The target was the large ribosomal subunit protein uL10 from Alkaliphilus metalliredigens, or possibly one domain of it. The binding site ran along a largely nonpolar helical stretch near its C terminus and extended onto neighbouring loops and strands rich in polar side chains. The binder was a helical miniprotein of 89 residues. Nothing here was measured, and every structure and outcome is a computed prediction.

Target sequence: MSKVIEMKEKVVAEITEKFEKSIAAVVVDYRGLKVEEVTELRAKFREAGVEYKVYKNTMMRRAARNAGMEEMVADLVGPNAVAFSYEDPVAPARILNDFAKNHKALELKVGFVEGSFYDEEKLKELASVPSREVLIAKLLSSFNAPMANFACLIKAIADKKTEQEA

Starting binder, the first lead: MSFEEIRQRMKKIVLKVAREGRISPEDYRRLQELFEALKKVVKELEKELKEMKENGEDPELVFMQKQLVEWAQNIHFHLIFFLYGFRDQ

This is the structural model for those sequences.
Amino acid sequence: MSKVIEMKEKVVAEITEKFEKSIAAVVVDYRGLKVEEVTELRAKFREAGVEYKVYKNTMMRRAARNAGMEEMVADLVGPNAVAFSYEDPVAPARILNDFAKNHKALELKVGFVEGSFYDEEKLKELASVPSREVLIAKLLSSFNAPMANFACLIKAIADKKTEQEA
Amino acid sequence: MSFEEIRQRMKKIVLKVAREGRISPEDYRRLQELFEALKKVVKELEKELKEMKENGEDPELVFMQKQLVEWAQNIHFHLIFFLYGFRDQ
Repeated sequence: MSKVIEMKEKVVAEITEKFEKSIAAVVVDYRGLKVEEVTELRAKFREAGVEYKVYKNTMMRRAARNAGMEEMVADLVGPNAVAFSYEDPVAPARILNDFAKNHKALELKVGFVEGSFYDEEKLKELASVPSREVLIAKLLSSFNAPMANFACLIKAIADKKTEQEA
Repeated sequence: MSFEEIRQRMKKIVLKVAREGRISPEDYRRLQELFEALKKVVKELEKELKEMKENGEDPELVFMQKQLVEWAQNIHFHLIFFLYGFRDQ
């Protein structure tokens, strides 16, 4: 009884550490992959330095909460594996997305990349890094404020905080 | 370093890259430093937003803070792609 609890706590701690140390962690549904396909996928991950692990969902959900990754918890149902990358933020999503093109059973679900939650759509976008010209254009566009300008937004926040009578 | 200062410095570098078609190793390093600074600012803005919601602060202030957080997050998202795409320069 206490030995079983200690083993589970050890596994939760292990997963938590991996979530905290990784630069990217991507959750995937691997149902229907054959042994040969799993072996091939693991080889691609090994070549890229990405760690691929299967854990029980109850332990993964606990670890995700411990690591401040609550947004993933709802998707940790059914058979899941996690691809952890410690150096390359794009490799897990790229490898999985490319592999999924020829292995329809593989399904990307959610992830955390550079401390931010990525849904399936964002992971697919990350996996398909565009041309350098497009990267420049998108980044420059992102500097534009969602409001009239940045100074107005900052000033409005400051004015509201110092003024009690809105 | 403020969010606005980070944004302006990044914009200056990226406009130079747009004109020249490449990024110098020095400018790439500067952009990596700004990226790390931006990550810290995003976390600070997110923490402030969470606290404002928990404290029941003025809904208009919460909305404005959320807009700032989303703006910073969007820049961060696109900067990941940019740094990856230009890593070998």

The binder's third helix supplied most of the starting interface, flanked by contacts from the first and second. Each variant was built on the current lead and compared with it. All substitutions were in the binder.

## Variant 1: positions 35 and 71

The interface after F to I at position 35 and W to L at position 71 was predicted to be less stable. In the lead, F35 rested against target E114. W71 lay against target F143, N144, A145, P146 and F150 and hydrogen-bonded to the backbone of S142 and N144. Leucine has neither the broad ring nor the hydrogen-bond donor of tryptophan, which suggests a cause. However, the variant could not be placed reliably on the target, and neither substitution was tested alone. Both were dropped.

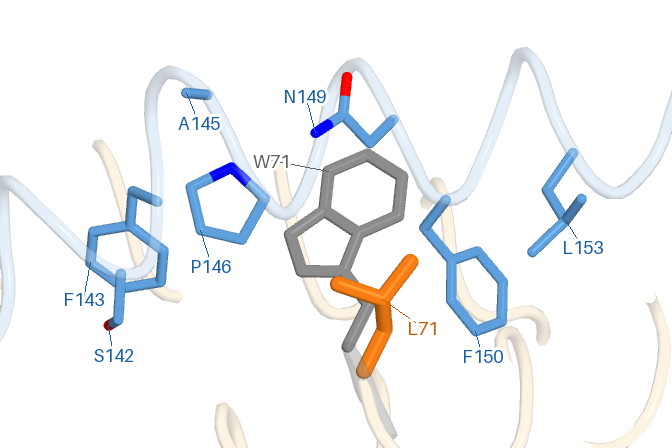
W to L at position 71 near target S142, F143, P146 and F150, with the old side chain in gray, the new one in orange and target residues in blue. Dashes in these pictures mark polar contacts in a single prediction; only those that persist from model to model count as bonds in the text.

## Variant 2: position 80

With I to F at position 80, the modelled association was about as strong as in the current lead. The ring kept isoleucine's contact with target E114 and also reached P89 and L126. Meanwhile, binder H76 lost E114, and binder F81 and F86 lost L135, so the gains and losses may have cancelled. The lead was unchanged.

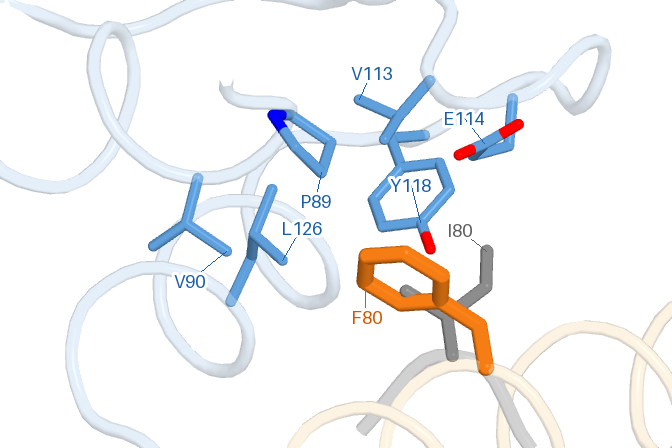
I to F at position 80, beside target P89, E114 and L126.

## Variant 3: position 4

Substituting E to V at position 4 left the predicted complex about as stable as before. Neither side chain touched the target consistently from this spot in the first helix, so the added hydrophobicity apparently had no partner. Valine was not kept.

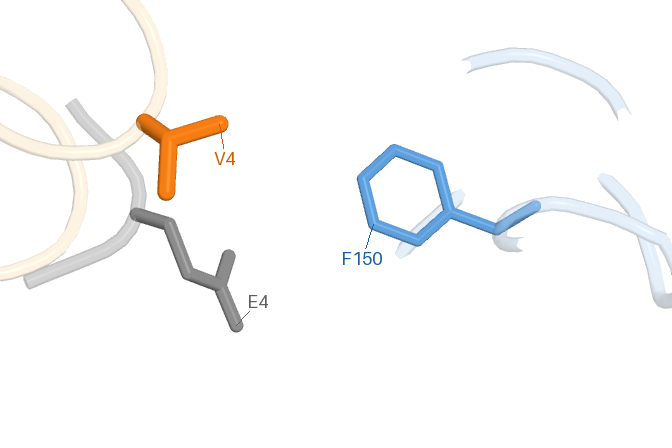
E to V at position 4, shown with target F150.

## Variant 4: positions 11 and 67

The sequence containing K to E at position 11 and Q to E at position 67 was predicted to bind with much the same tightness. E11 leaned on target F143 as lysine had. E67, in the third helix, met target L153, whereas glutamine had lacked a steady partner. Neither new charge formed a salt bridge, and the pair was set aside.

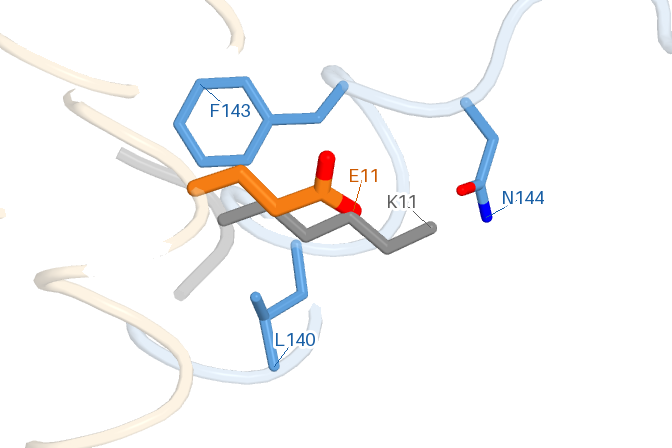
K to E at position 11, near target L140, F143 and N144.

## Variant 5: positions 33 and 65

After E to R at position 33 and Q to M at position 65, the modelled interface was plausibly as stable as before. Position 33 had no lasting target contact with either charge, and methionine only grazed target I157, as glutamine had. Binder E48 and L61 picked up some packing while F86 lost some. Neither substitution was retained.

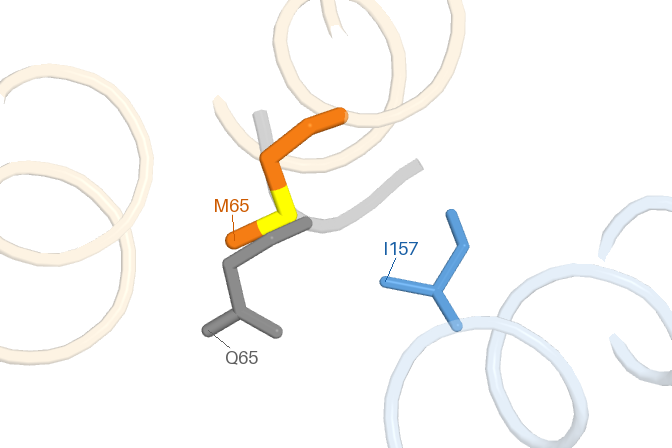
Q to M at position 65, next to target I157.

## Variant 6: positions 35 and 61

In the variant with F to H at position 35 and L to I at position 61, predicted binding roughly matched the current lead. Histidine preserved the ring contact with target E114, and isoleucine took over leucine's contact with target K160. Each replacement appeared to do the job of its predecessor, and the lead stayed in place.

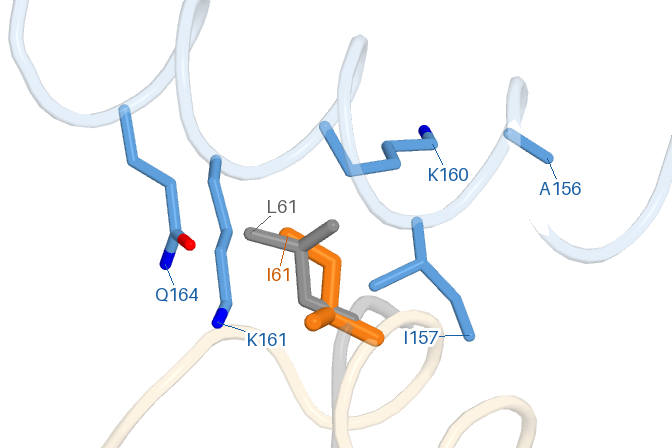
L to I at position 61, near target I157, K160 and K161.

## Variant 7: position 89

The computed complex was about equally stable with Q to R at position 89. This last residue of the binder had rested on target R132, which the new arginine only brushed. Bringing two positive charges together offers no attraction, but a flexible chain end can probably move aside at little cost. Glutamine stayed.

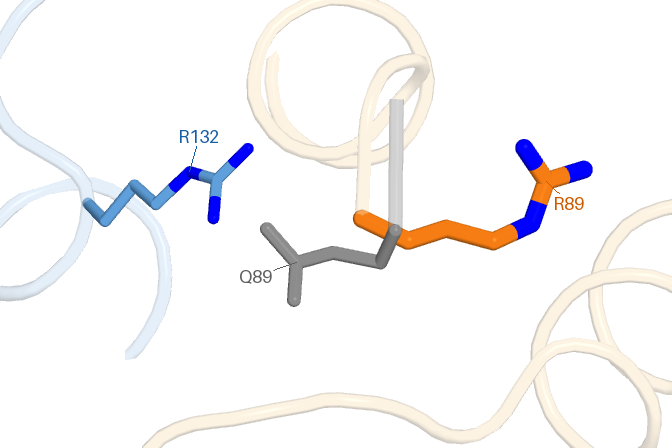
Q to R at position 89, beside target R132.

## Variant 8: position 81

The sequence containing F to L at position 81 was predicted to bind more tightly. Phenylalanine had touched target E125, L126 and L135 from the third helix. Leucine concentrated on L126, and binder F77, one turn away, now reached L126 too. The smaller aliphatic side chain may have let the helix settle more comfortably, a reminder that touching more residues need not mean fitting better. This variant became the current lead.

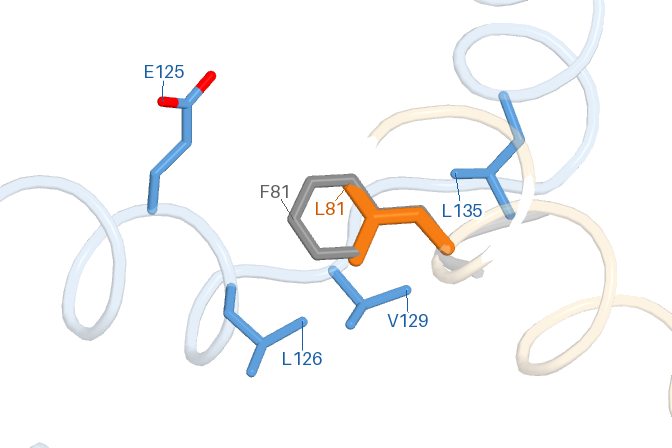
F to L at position 81, among target E125, L126, V129 and L135.

## Variant 9: position 11

The interface after K to E at position 11, now made alone, was predicted to be about as stable as before. Both side chains lay against target F143. Since reversing the charge mattered so little, the contact probably relied on the carbon stalk that both residues possess. The lead kept lysine.

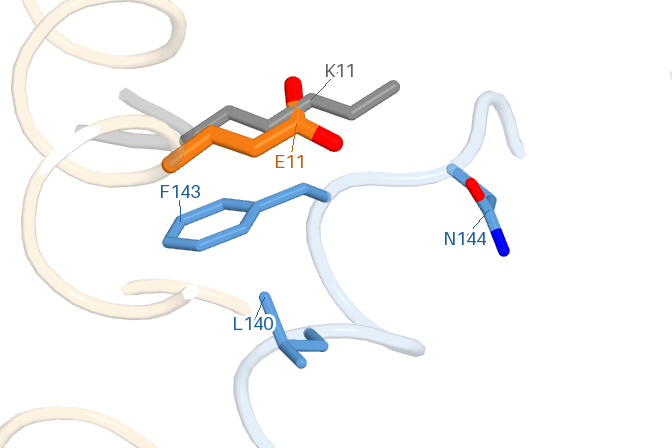
K to E at position 11, shown with target L140, F143 and N144.

## Variant 10: positions 35 and 80

With F to H at position 35 and I to V at position 80, the modelled association was stronger than in the current lead. H35 still lay against target E114. In this lead, I80 had touched target P89 and E114, and valine kept only E114. Binder H76 gained a hydrogen bond to target S116, while F77 lost L126.

A polar ring beside a glutamate, together with a shorter neighbour, may have helped H76 find its partner. H35 had brought no gain in variant 6, but that involved another lead and another accompanying substitution, so the credit remained with the pair. Both were carried forward.

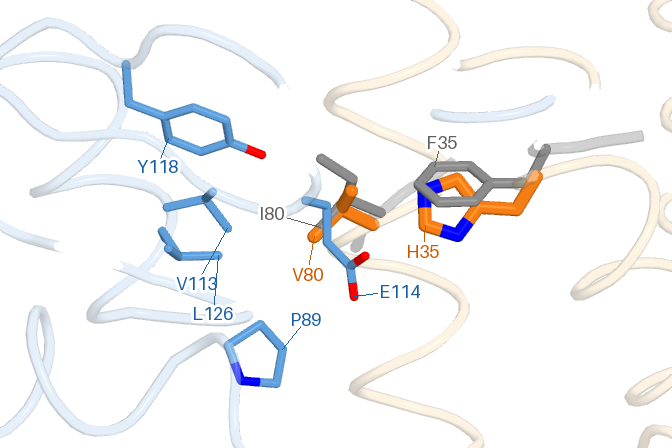
I to V at position 80 and F to H at position 35, shown with target P89, E114, Y118 and L126.

## Variant 11: position 61

Substituting L to I at position 61 on its own left predicted stability essentially unchanged. Leucine had packed against target I157 and K160, whereas isoleucine merely skimmed A156 and K160. Close packing at this end of the third helix therefore seemed to contribute little. Leucine was retained.

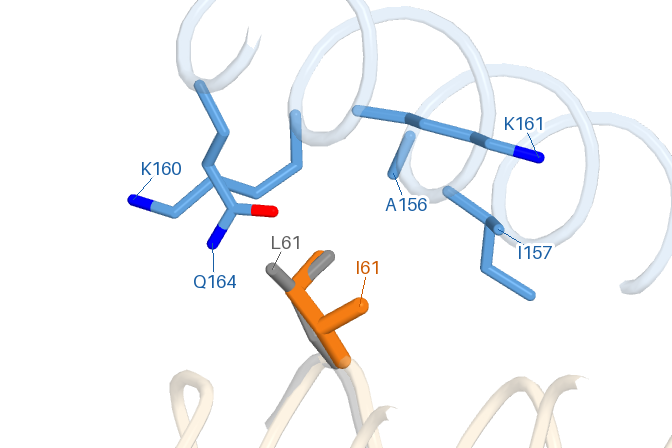
L to I at position 61, near target A156, I157 and K160.

## Variant 12: position 7

The sequence containing R to K at position 7 was predicted to bind about as tightly as the lead. Lysine still rested on target F143 but lacked arginine's hydrogen bond to its backbone. Binder V14 shifted from F143 to I136, and W71 lost F150. The hydrogen bond appeared dispensable, though lysine offered no advantage and was not adopted.

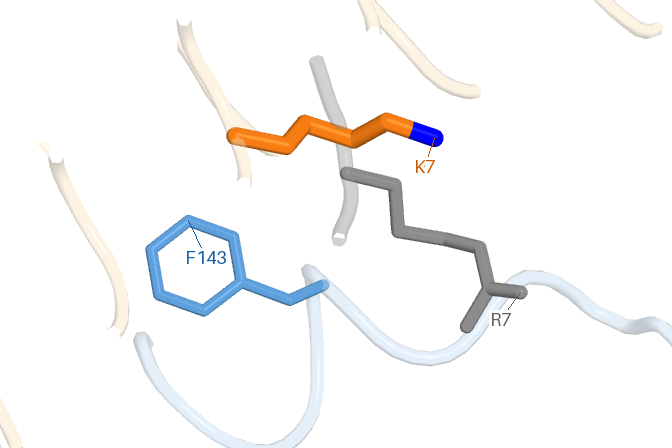
R to K at position 7, against target F143.

## Variant 13: position 78

Owing to H to R at position 78, the complex was predicted to strengthen. Arginine preserved histidine's packing against target K138, L139 and S142 and added a salt bridge to target E125. It also brought its positive charge close to K138. The new attraction evidently outweighed that repulsion, plausibly because the long side chain could reach the glutamate while keeping its old contacts. This variant became the current lead.

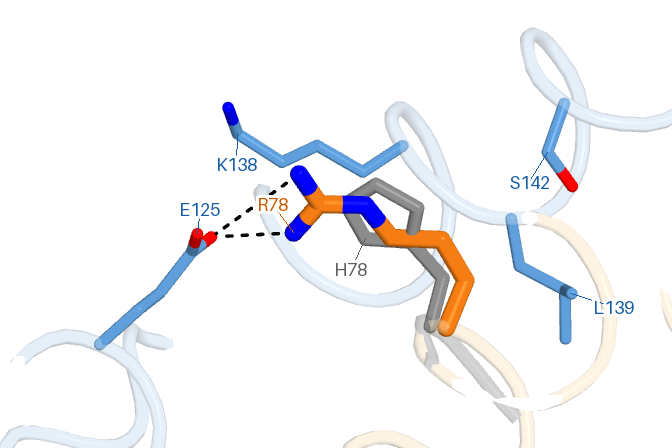
H to R at position 78, among target E125, K138, L139 and S142.

## Variant 14: positions 52 and 75

The interface after M to I at position 52 and I to V at position 75 was, by prediction, about as stable as before. In the second helix, I52 gave up methionine's contact with target K161. V75 still packed against target S142 and F143, suggesting that a slightly smaller nonpolar side chain could serve there. Neither substitution was kept.

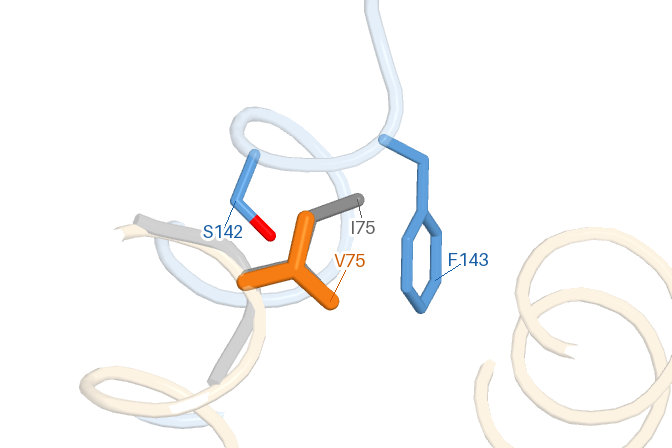
I to V at position 75, beside target S142 and F143.

## Variant 15: position 79

With L to T at position 79, the modelled association was weaker than in the current lead. Leucine had packed against target L139, which the shorter, more polar threonine hardly reached. Binder H76 gained a hydrogen bond to the backbone of target E114, but this apparently could not repay the lost hydrophobic contact. Leucine stayed.

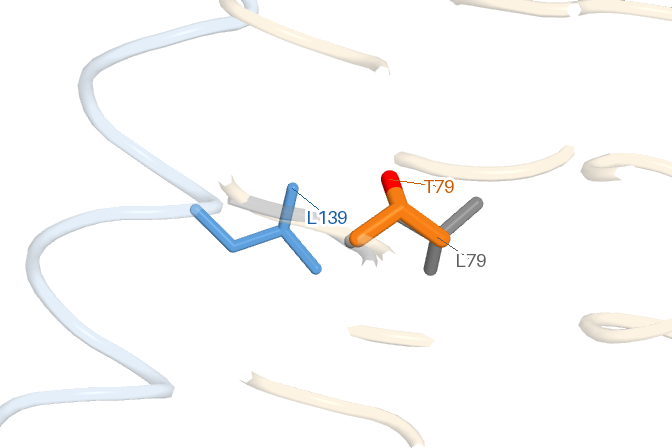
L to T at position 79, next to target L139.

## Variant 16: positions 76 and 82

With H to Y at position 76 and F to W at position 82, the predicted complex weakened sharply. H76 had touched target E114 and hydrogen-bonded to S116, while F82 had nestled against target L135, I136 and L139. Both replacements were larger and may have crowded the interface. No dependable bound arrangement emerged, so their contacts and separate effects remained unknown. Both were discarded.

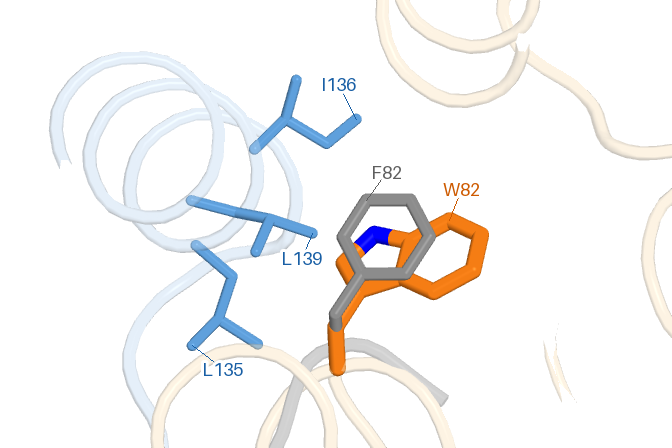
F to W at position 82, near target L135, I136 and L139.

## Variant 17: position 75

The sequence containing I to D at position 75 was predicted to bind more loosely. Aspartate hydrogen-bonded to target S142 but gave up isoleucine's packing on S142 and F143. Binder W71 lost its contact with F143 and its hydrogen bond to S142, and the salt bridge from binder E48 to target K161 disappeared. New contacts from binder R7 and W71 did not make up the difference. Given that valine had been tolerated, placing a charge against a nonpolar surface was the likely problem. Isoleucine was retained.

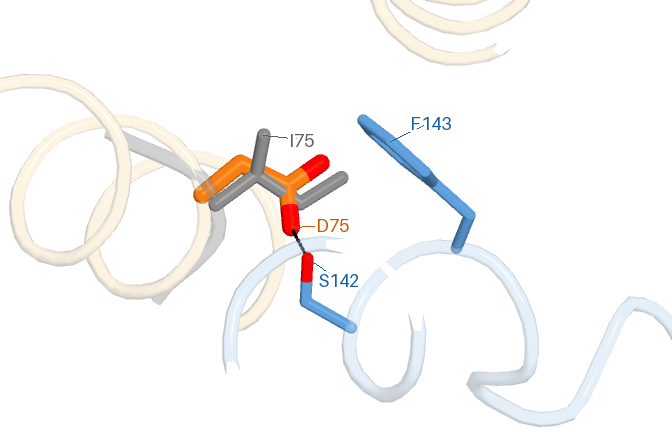
I to D at position 75, beside target S142 and F143.

## Variant 18: position 60

After E to F at position 60, the computed interface was about as stable as before. Glutamate had only skirted target K160, and phenylalanine found no consistent partner. A large hydrophobic ring seemed to add nothing at this rim position, and it was not adopted.

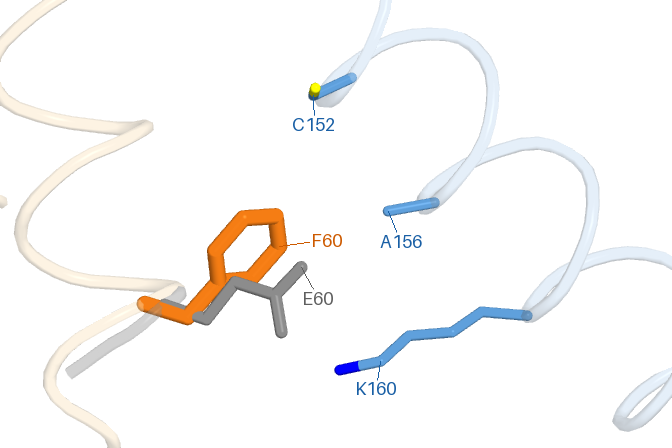
E to F at position 60, shown with target C152, A156 and K160.

## The final design

The best design was variant 13, which combined F to H at position 35, H to R at position 78, I to V at position 80 and F to L at position 81. It was predicted to bind far better than the starting design, with a confidently modelled interface.

Final binder: MSFEEIRQRMKKIVLKVAREGRISPEDYRRLQELHEALKKVVKELEKELKEMKENGEDPELVFMQKQLVEWAQNIHFRLVLFLYGFRDQ

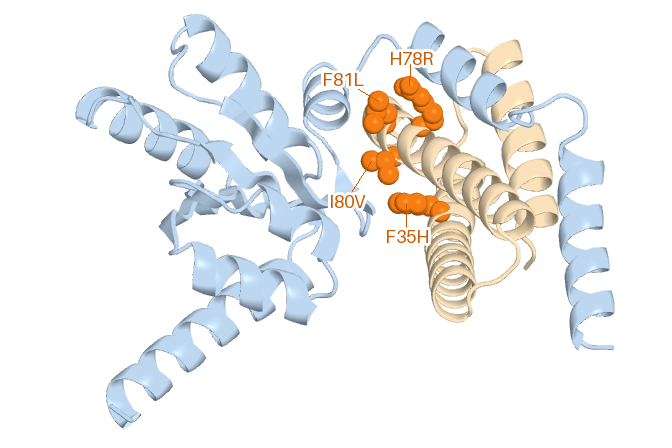
The whole final complex, with the target in pale blue, the binder in pale orange and side chains that differ from the start as orange spheres.

## What this target wants

The predictions favored nonpolar cover for target I136, L139, L140 and F143, supplied by binder V14, L15, I75, L79 and F82. Position 75 accepted isoleucine or valine, and position 79 did better with leucine than threonine. Binder W71 spanned target S142 to F150 with packing and backbone hydrogen bonds. Both it and F82 looked worth preserving, although each was replaced only as part of a pair.

Around that core, the models favored leucine at position 81 against target L126 and a long, positive side chain at position 78 to reach target E125. Near target E114, they preferred H35 together with V80, with binder H76 hydrogen-bonding to target S116.

The predictions argued against a charge at position 75, a short polar residue at position 79, and enlarging positions 76 and 82 together. The substitutions tried at peripheral positions such as 4, 33, 60, 61, 65 and 89 brought no predicted gain.